# Tuning a nanobody against a STAS/SEC14 domain protein

The target was a STAS/SEC14 domain-containing protein from Acidobacteriota.

Target sequence: MYKFSEEFVVETGFLRVTTRGEFALDELFGFIGRVKAEAEAADRDRIMIDSSEIEGILTEADRFQGGQKVAEVFAGEMKVVWIMPADQITKLGEMAAVNRGADFLVTASQDEALKWLLED

Starting nanobody, numbered sequentially along the chain: QVQLAESGGGLVQPGGSLRLSCSASGGDGGFAYMGWYRQAPGKQRELVASILFEPREMTNYADSVKGRFTISRDNVEKRVYLEMNNLKPEDTAVYYCNAIYKNEEYWGQGTQVTVSS

The two are predicted to dock like this:
Amino acid sequence: MYKFSEEFVVETGFLRVTTRGEFALDELFGFIGRVKAEAEAADRDRIMIDSSEIEGILTEADRFQGGQKVAEVFAGEMKVVWIMPADQITKLGEMAAVNRGADFLVTASQDEALKWLLED
Amino acid sequence: QVQLAESGGGLVQPGGSLRLSCSASGGDGGFAYMGWYRQAPGKQRELVASILFEPREMTNYADSVKGRFTISRDNVEKRVYLEMNNLKPEDTAVYYCNAIYKNEEYWGQGTQVTVSS
């Protein structure tokens, strides 16, 4: 079990965030806030969060609350894609965020994430 | 205390139909989400179909069941249904109901669905 870590890279047209380690709800809320702040500082309104190497198992309740937070922080302001391991995707977090007005996608595919993020 | 009870499972031949029901007891209403998951022996639990109640009703289906299964709710009784049509052997699994109430998740005990000739 690795300690949660994050790395920010300013790309052409978007902010890339890579995460590793244990993914817990308390870490998630703080992390989402930091991502917003870094995107603003880098003058980017499109964000790719790459959690393909993340460890730990989120509950459906965690995913629901995460989706609410994503909408609270990003809706109406930024377009966000979150890459997760395929076996951890149940769509609840995405549903919760999108239903609250967020421009948000969860996917296991790096190629889908990039294509979706840079559309329109 | 919130408790979930599934019913409607059983043995059915390929091409047949079943209707699963999940009833919630406890709580004062205000469920945010209810969903159906399934787990076959030796496999991970997977999403089948789900319905998000707030702020607007929104449904989701796994690709493998799209067009064959329908999730719906009974607005009066805190109950969701899963209508399963054109059942296939790969649909054989224990089906679990999940719900989210006041940011906590709850699981039922499961109901067996077996699709076999």

All structures and effects on binding came from computational prediction, and none was measured.

## 1. L52->W and I100->V

In the starting binder, L52 in CDR2 lay against target F64, M95 and N99, and I100 in CDR3 against target E60 and F64. Predicted binding went sharply downward. The mutant could not be placed reliably, so no contacts explained the loss.

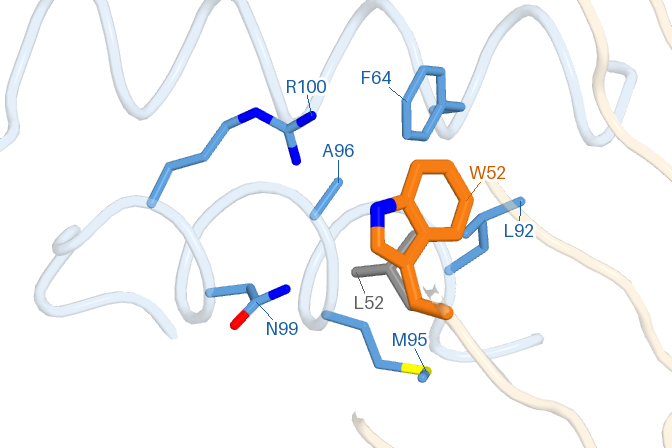
L52->W overlaid on the earlier pose near target F64, M95 and N99, with the old side chain gray, the new one orange and target residues blue. Each close-up shows one of several predicted models, with close polar atoms joined by dashes; the discussion ignores those that don't recur across predictions.

## 2. E54->D and E105->V

The backbone of E54 in CDR2 hydrogen-bonded to target N99, while E105 in CDR3 bonded to the backbone of target E60 and A61. Computed binding was far weaker than for the start, with no dependable pose. Valine's side chain cannot form hydrogen bonds, a plausible cost, though D54 may have contributed.

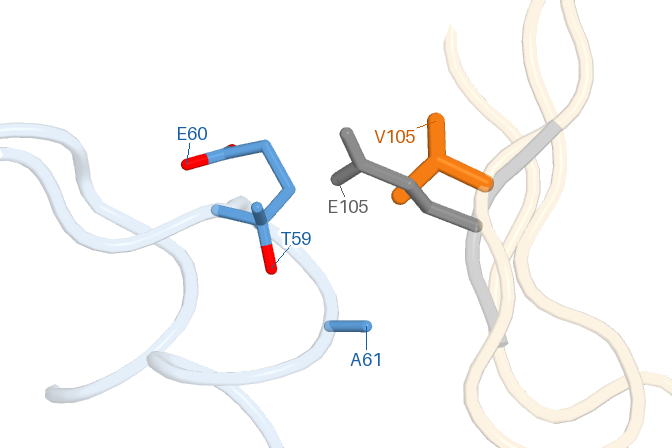
E105->V beside target T59, E60 and A61.

## 3. S50->D and E104->V

S50 in CDR2 only grazed target M95, as E104 in CDR3 did target A61. Following these changes, the modelled complex showed badly impaired binding. The nanobody sat differently, with D50 salt-bridged to target R100 and V104 making no consistent contact. The new charge pair apparently could not make up for the original arrangement.

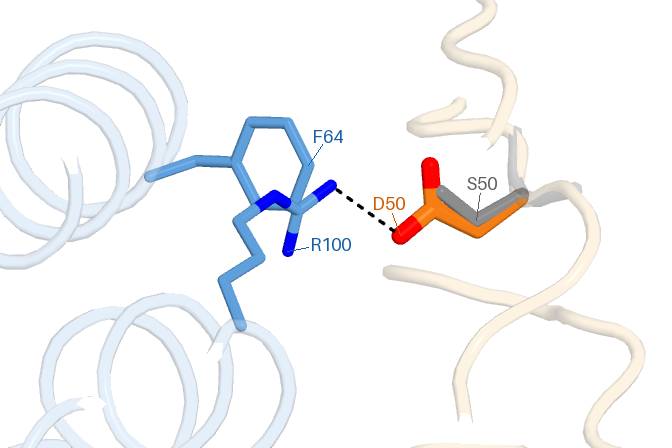
S50->D near target F64 and R100, with the old binder overlaid on the mutant's pose.

## 4. L52->Y and M58->F

Both CDR2 residues rested on target M95 and N99, and L52 also reached target F64. There was reason to expect much weaker binding from this mutant. No convincing pose emerged, so crowding by the two rings was only a guess.

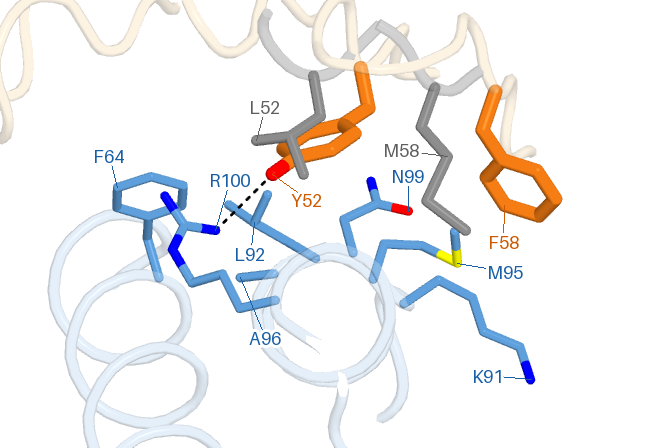
L52->Y and M58->F around target F64, M95 and N99.

## 5. R56->E and N103->R

R56 in CDR2 bonded to target N99 through its own backbone and also to that residue's backbone, and N103 in CDR3 leaned on target Q65. The predicted direction for binding was downward. E56 kept only the bond from its own backbone, while R103 added a hydrogen bond to target Q65. Either the charge reversal or arginine's bulk may have outweighed that addition.

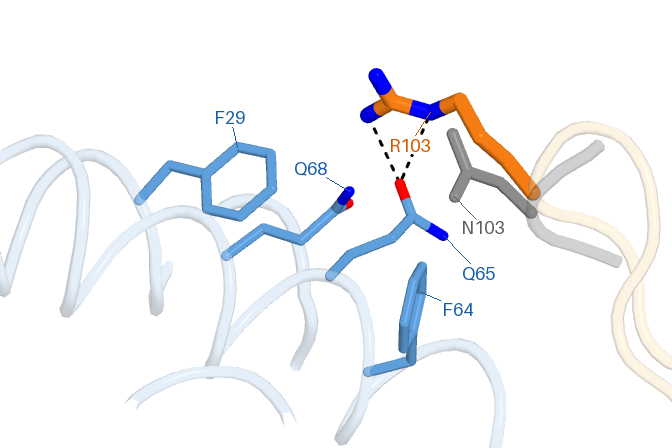
N103->R near target F64, Q65 and Q68.

## 6. T59->F and E105->H

T59 in CDR2 just brushed target M95, and E105 held the backbone of target E60 and A61. Binding was computed to be far weaker, and the pose was uncertain. Histidine may have been a poor substitute for a carboxylate that accepts backbone hydrogen bonds, although F59 was not tested alone.

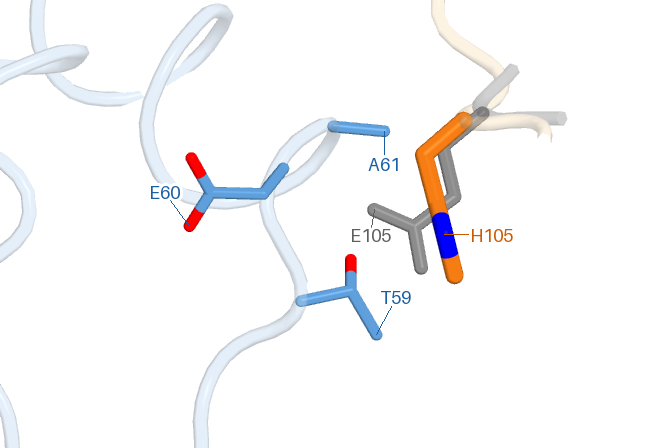
E105->H beside target T59, E60 and A61.

## 7. E54->Y and M58->L

Binder E54 made its backbone bond to target N99, and binder M58 covered target M95 and N99. After these changes, the model showed impaired binding. Y54 and L58 retained those interactions, so the contacts did not explain the drop.

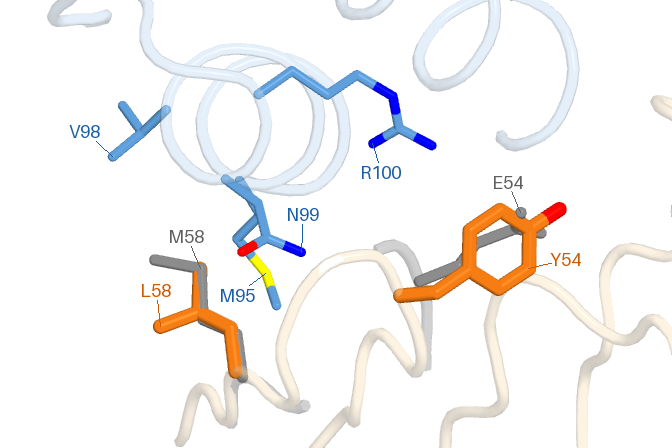
M58->L and E54->Y near target M95, N99 and R100.

## 8. R56->K and N98->T

Binder R56 hydrogen-bonded with target N99, and N98 in CDR3 hardly reached target E60. Binding was expected to be about the same, so the start remained the best design so far. K56 kept only the bond from its own backbone, and T98 had no lasting contact. A new bond from framework N60 to the backbone of target T90 may have offset any loss.

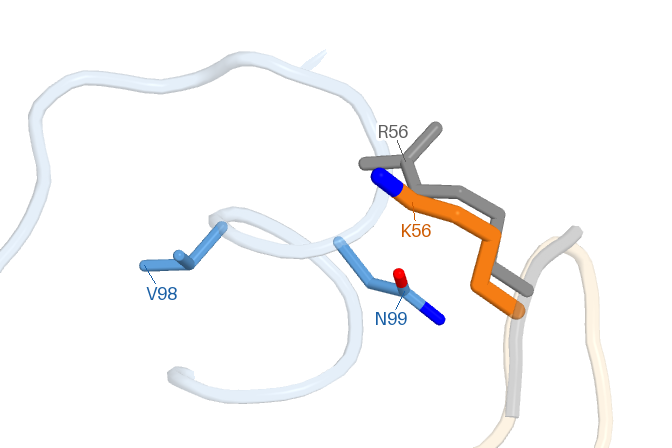
R56->K beside target V98 and N99.

## 9. L52->I and E105->L

Binder L52 touched target F64, M95 and N99, and binder E105 bonded to the backbone of target E60 and A61. Predicted binding moved downward. I52 met target F64, L92, M95 and A96, and binder E54 gained a backbone bond to target R100. L105 merely rested on target E60, which binder Y37 and I100 no longer packed against. Losing the glutamate's hydrogen bonds was a likely cost.

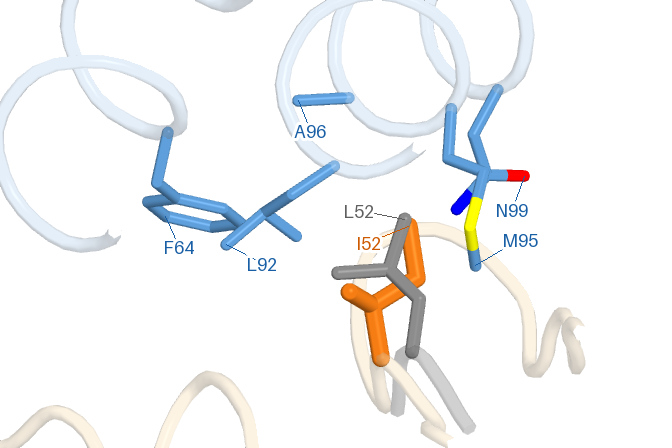
L52->I among target F64, L92, M95 and A96.

## 10. Y33->F and N103->A

Y33 in CDR1 sat on target L92, and binder N103 on target Q65. The calculation gave weaker binding than for the start. F33 still met target L92, but A103 only skimmed target A61 and Q65. The reduced packing may have mattered, as may the missing tyrosine hydroxyl.

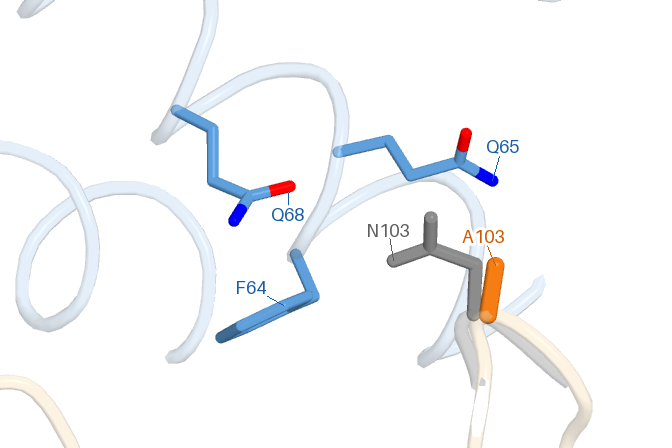
N103->A near target F64, Q65 and Q68.

## 11. P55->Y and E104->M

P55 in CDR2 lay against target N99 and R100, while binder E104 scarcely touched target A61. Following these changes, the complex showed improved predicted binding, and both were carried forward.

Y55 kept proline's partners, and M104 had no stable contact. Binder E54 gained packing on target F64 and a salt bridge to target R100, and binder Y33 reached target M95, although binder R56 lost its bond to the backbone of target N99. Replacing the rigid proline may have let CDR2 settle more closely, but M104 could have helped indirectly.

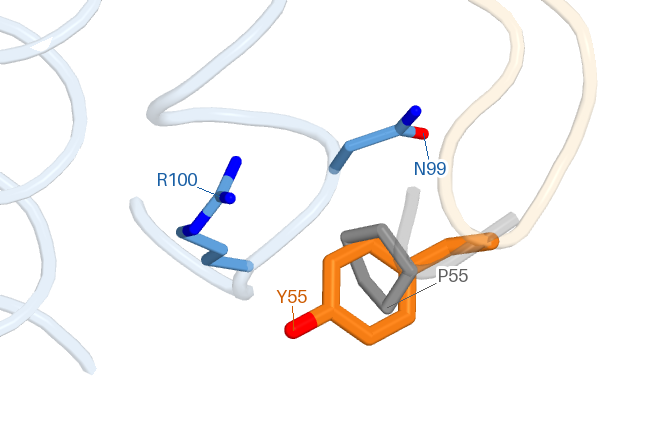
P55->Y beside target N99 and R100.

## 12. Y55->P and N103->G

In the new best design so far, Y55 contacted target N99 and R100, and N103 contacted target Q65. There was reason to expect weaker binding from the pair. P55 kept the same partners, and G103 only grazed target A61 and Q65. Binder Y33, L47 and E54 lost their packing on target M95, T90 and F64, respectively. This fitted a role for Y55 in seating the loop, though glycine's flexibility could also have hurt.

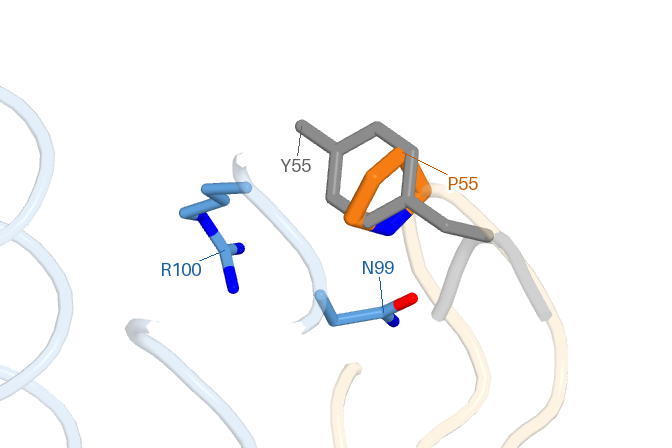
Y55->P beside target N99 and R100.

## 13. L52->Y and R56->Y

Binder L52 now rested on target M95 and N99, and the backbone of binder R56 bonded to target N99. Predicted binding stayed roughly level, and neither change was kept. Y52 additionally reached target F64, L92 and A96, and Y56 added a bond to the backbone of target V98. Binder E54, however, lost its contacts with target F64 and N99, so gains and losses may have cancelled.

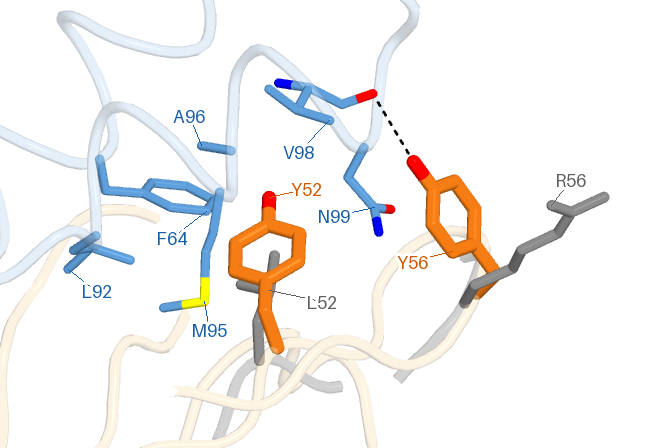
L52->Y and R56->Y among target F64, L92, V98 and N99.

## 14. R56->N and N98->A

Binder R56 offered only its backbone bond to target N99, and binder N98 had a marginal contact with target E60. Tighter binding was computed, and this became the best design so far.

N56 preserved the backbone bond, and A98 had no regular contact. Binder Y33 and E105 lost packing on target M95 and E60, respectively, so the contacts did not account for the gain. Trimming side chains that did little at the interface may have helped.

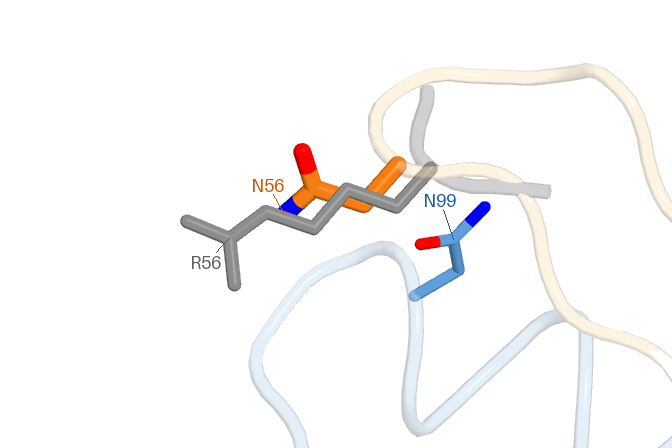
R56->N beside target N99.

## 15. Y33->F and I100->L

Binder Y33 touched target L92, and binder I100 nestled among target E60, A61, F64 and L92. With these changes, modelled binding was impaired. F33 kept its partner, but L100 reached only target A61 and F64, and binder E105 lost its packing on target A61. Isoleucine's branching may have fitted better, though the hydroxyl at binder position 33 was also gone.

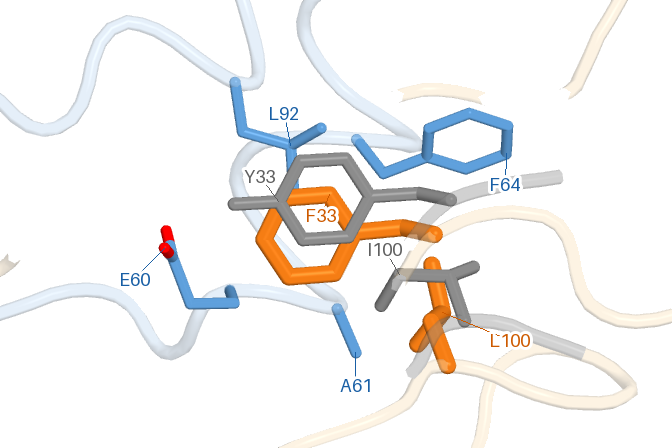
I100->L and Y33->F among target E60, A61, F64 and L92.

## 16. N103->Y and E105->S

Binder N103 lay against target F64 and Q65, and binder E105 bonded to the backbone of target E60 and A61. This mutant was expected to bind far more weakly, and it had no trustworthy pose. Serine may have been too short to reach the target backbone, or tyrosine too large for its site.

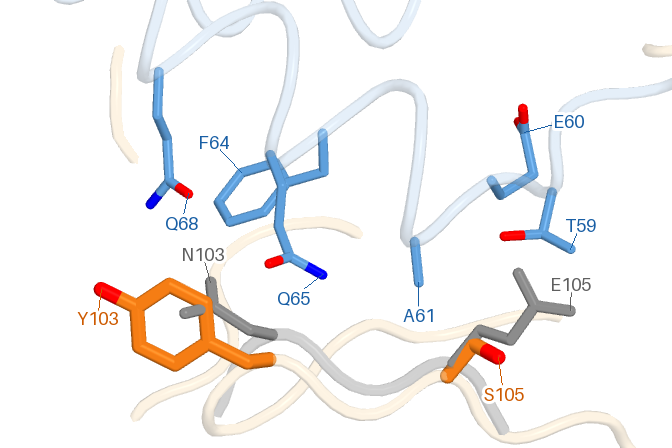
N103->Y and E105->S overlaid on the earlier pose near target E60, A61, F64 and Q65.

## 17. L52->Y and E54->D

Binder L52 contacted target M95 and N99, while binder E54 touched target F64, bonded to target N99 and paired with target R100. The predicted effect on binding was downward. Y52 spread across more of the target and hydrogen-bonded to its R100, but D54 retained only the salt bridge. Glutamate's length may have mattered, or Y52 may have displaced its neighbor, since mutant 13 lost the same contacts.

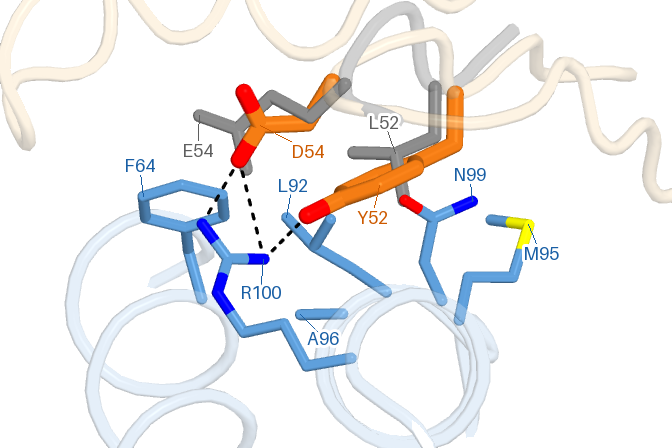
L52->Y and E54->D near target F64, N99 and R100.

## 18. Y33->T and L52->Y

Binder Y33 covered target L92, and binder L52 met target M95 and N99. Computed binding was far weaker, with no reliable placement. Because Y52 had been tolerated in mutant 13, losing the ring at binder position 33 was the likelier cause, though it was not isolated.

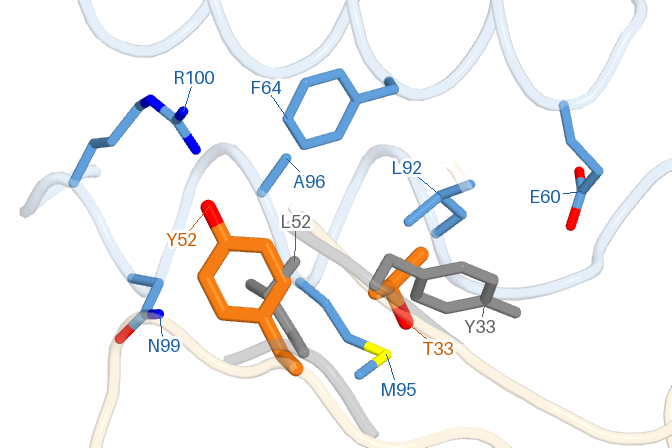
L52->Y and Y33->T overlaid on the earlier pose near target F64, L92 and M95.

## The final design and what this target wants

Mutant 14 was the best overall, carrying P55->Y, R56->N, N98->A and E104->M. It was predicted to bind better than the start, with moderate confidence in its interface.

Final sequence: QVQLAESGGGLVQPGGSLRLSCSASGGDGGFAYMGWYRQAPGKQRELVASILFEYNEMTNYADSVKGRFTISRDNVEKRVYLEMNNLKPEDTAVYYCAAIYKNMEYWGQGTQVTVSS

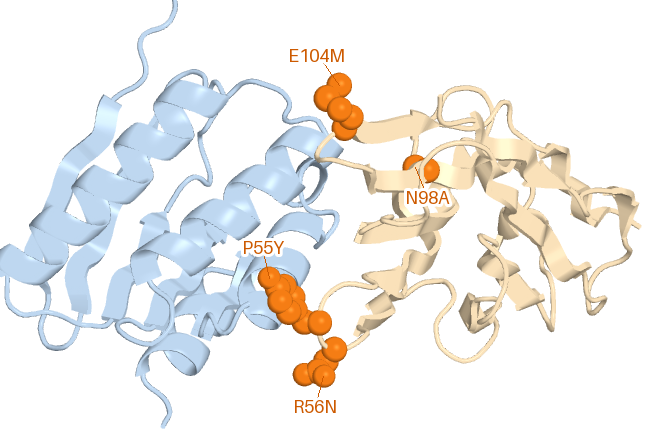
The final complex, with the target pale blue, the binder pale orange and side chains that differ from the start as orange spheres.

The predictions favored a binder that covered the target's helical hydrophobic patch of F64, L92 and M95, using tyrosine at 33, leucine at 52, methionine at 58 and isoleucine at 100. Polar anchors flanked it. On one side, binder E105 held the backbone of target E60 and A61, framework Y37 bonded to target E60, and binder N103 rested on target F64 and Q65. On the other, binder E54 paired with target R100 and bonded to target N99.

The predicted gains came from tyrosine at binder position 55 together with methionine at 104, and from asparagine at 56 together with alanine at 98. Position 56 kept its backbone bond to target N99 with every side chain tried.

The predictions argued against replacing binder Y33, E54, M58, I100, N103 or E105, since every mutant that did so fared worse, although the paired changes left individual blame uncertain. They also gave no support to a large ring at binder position 52 or an aspartate at 50, even where those made new contacts.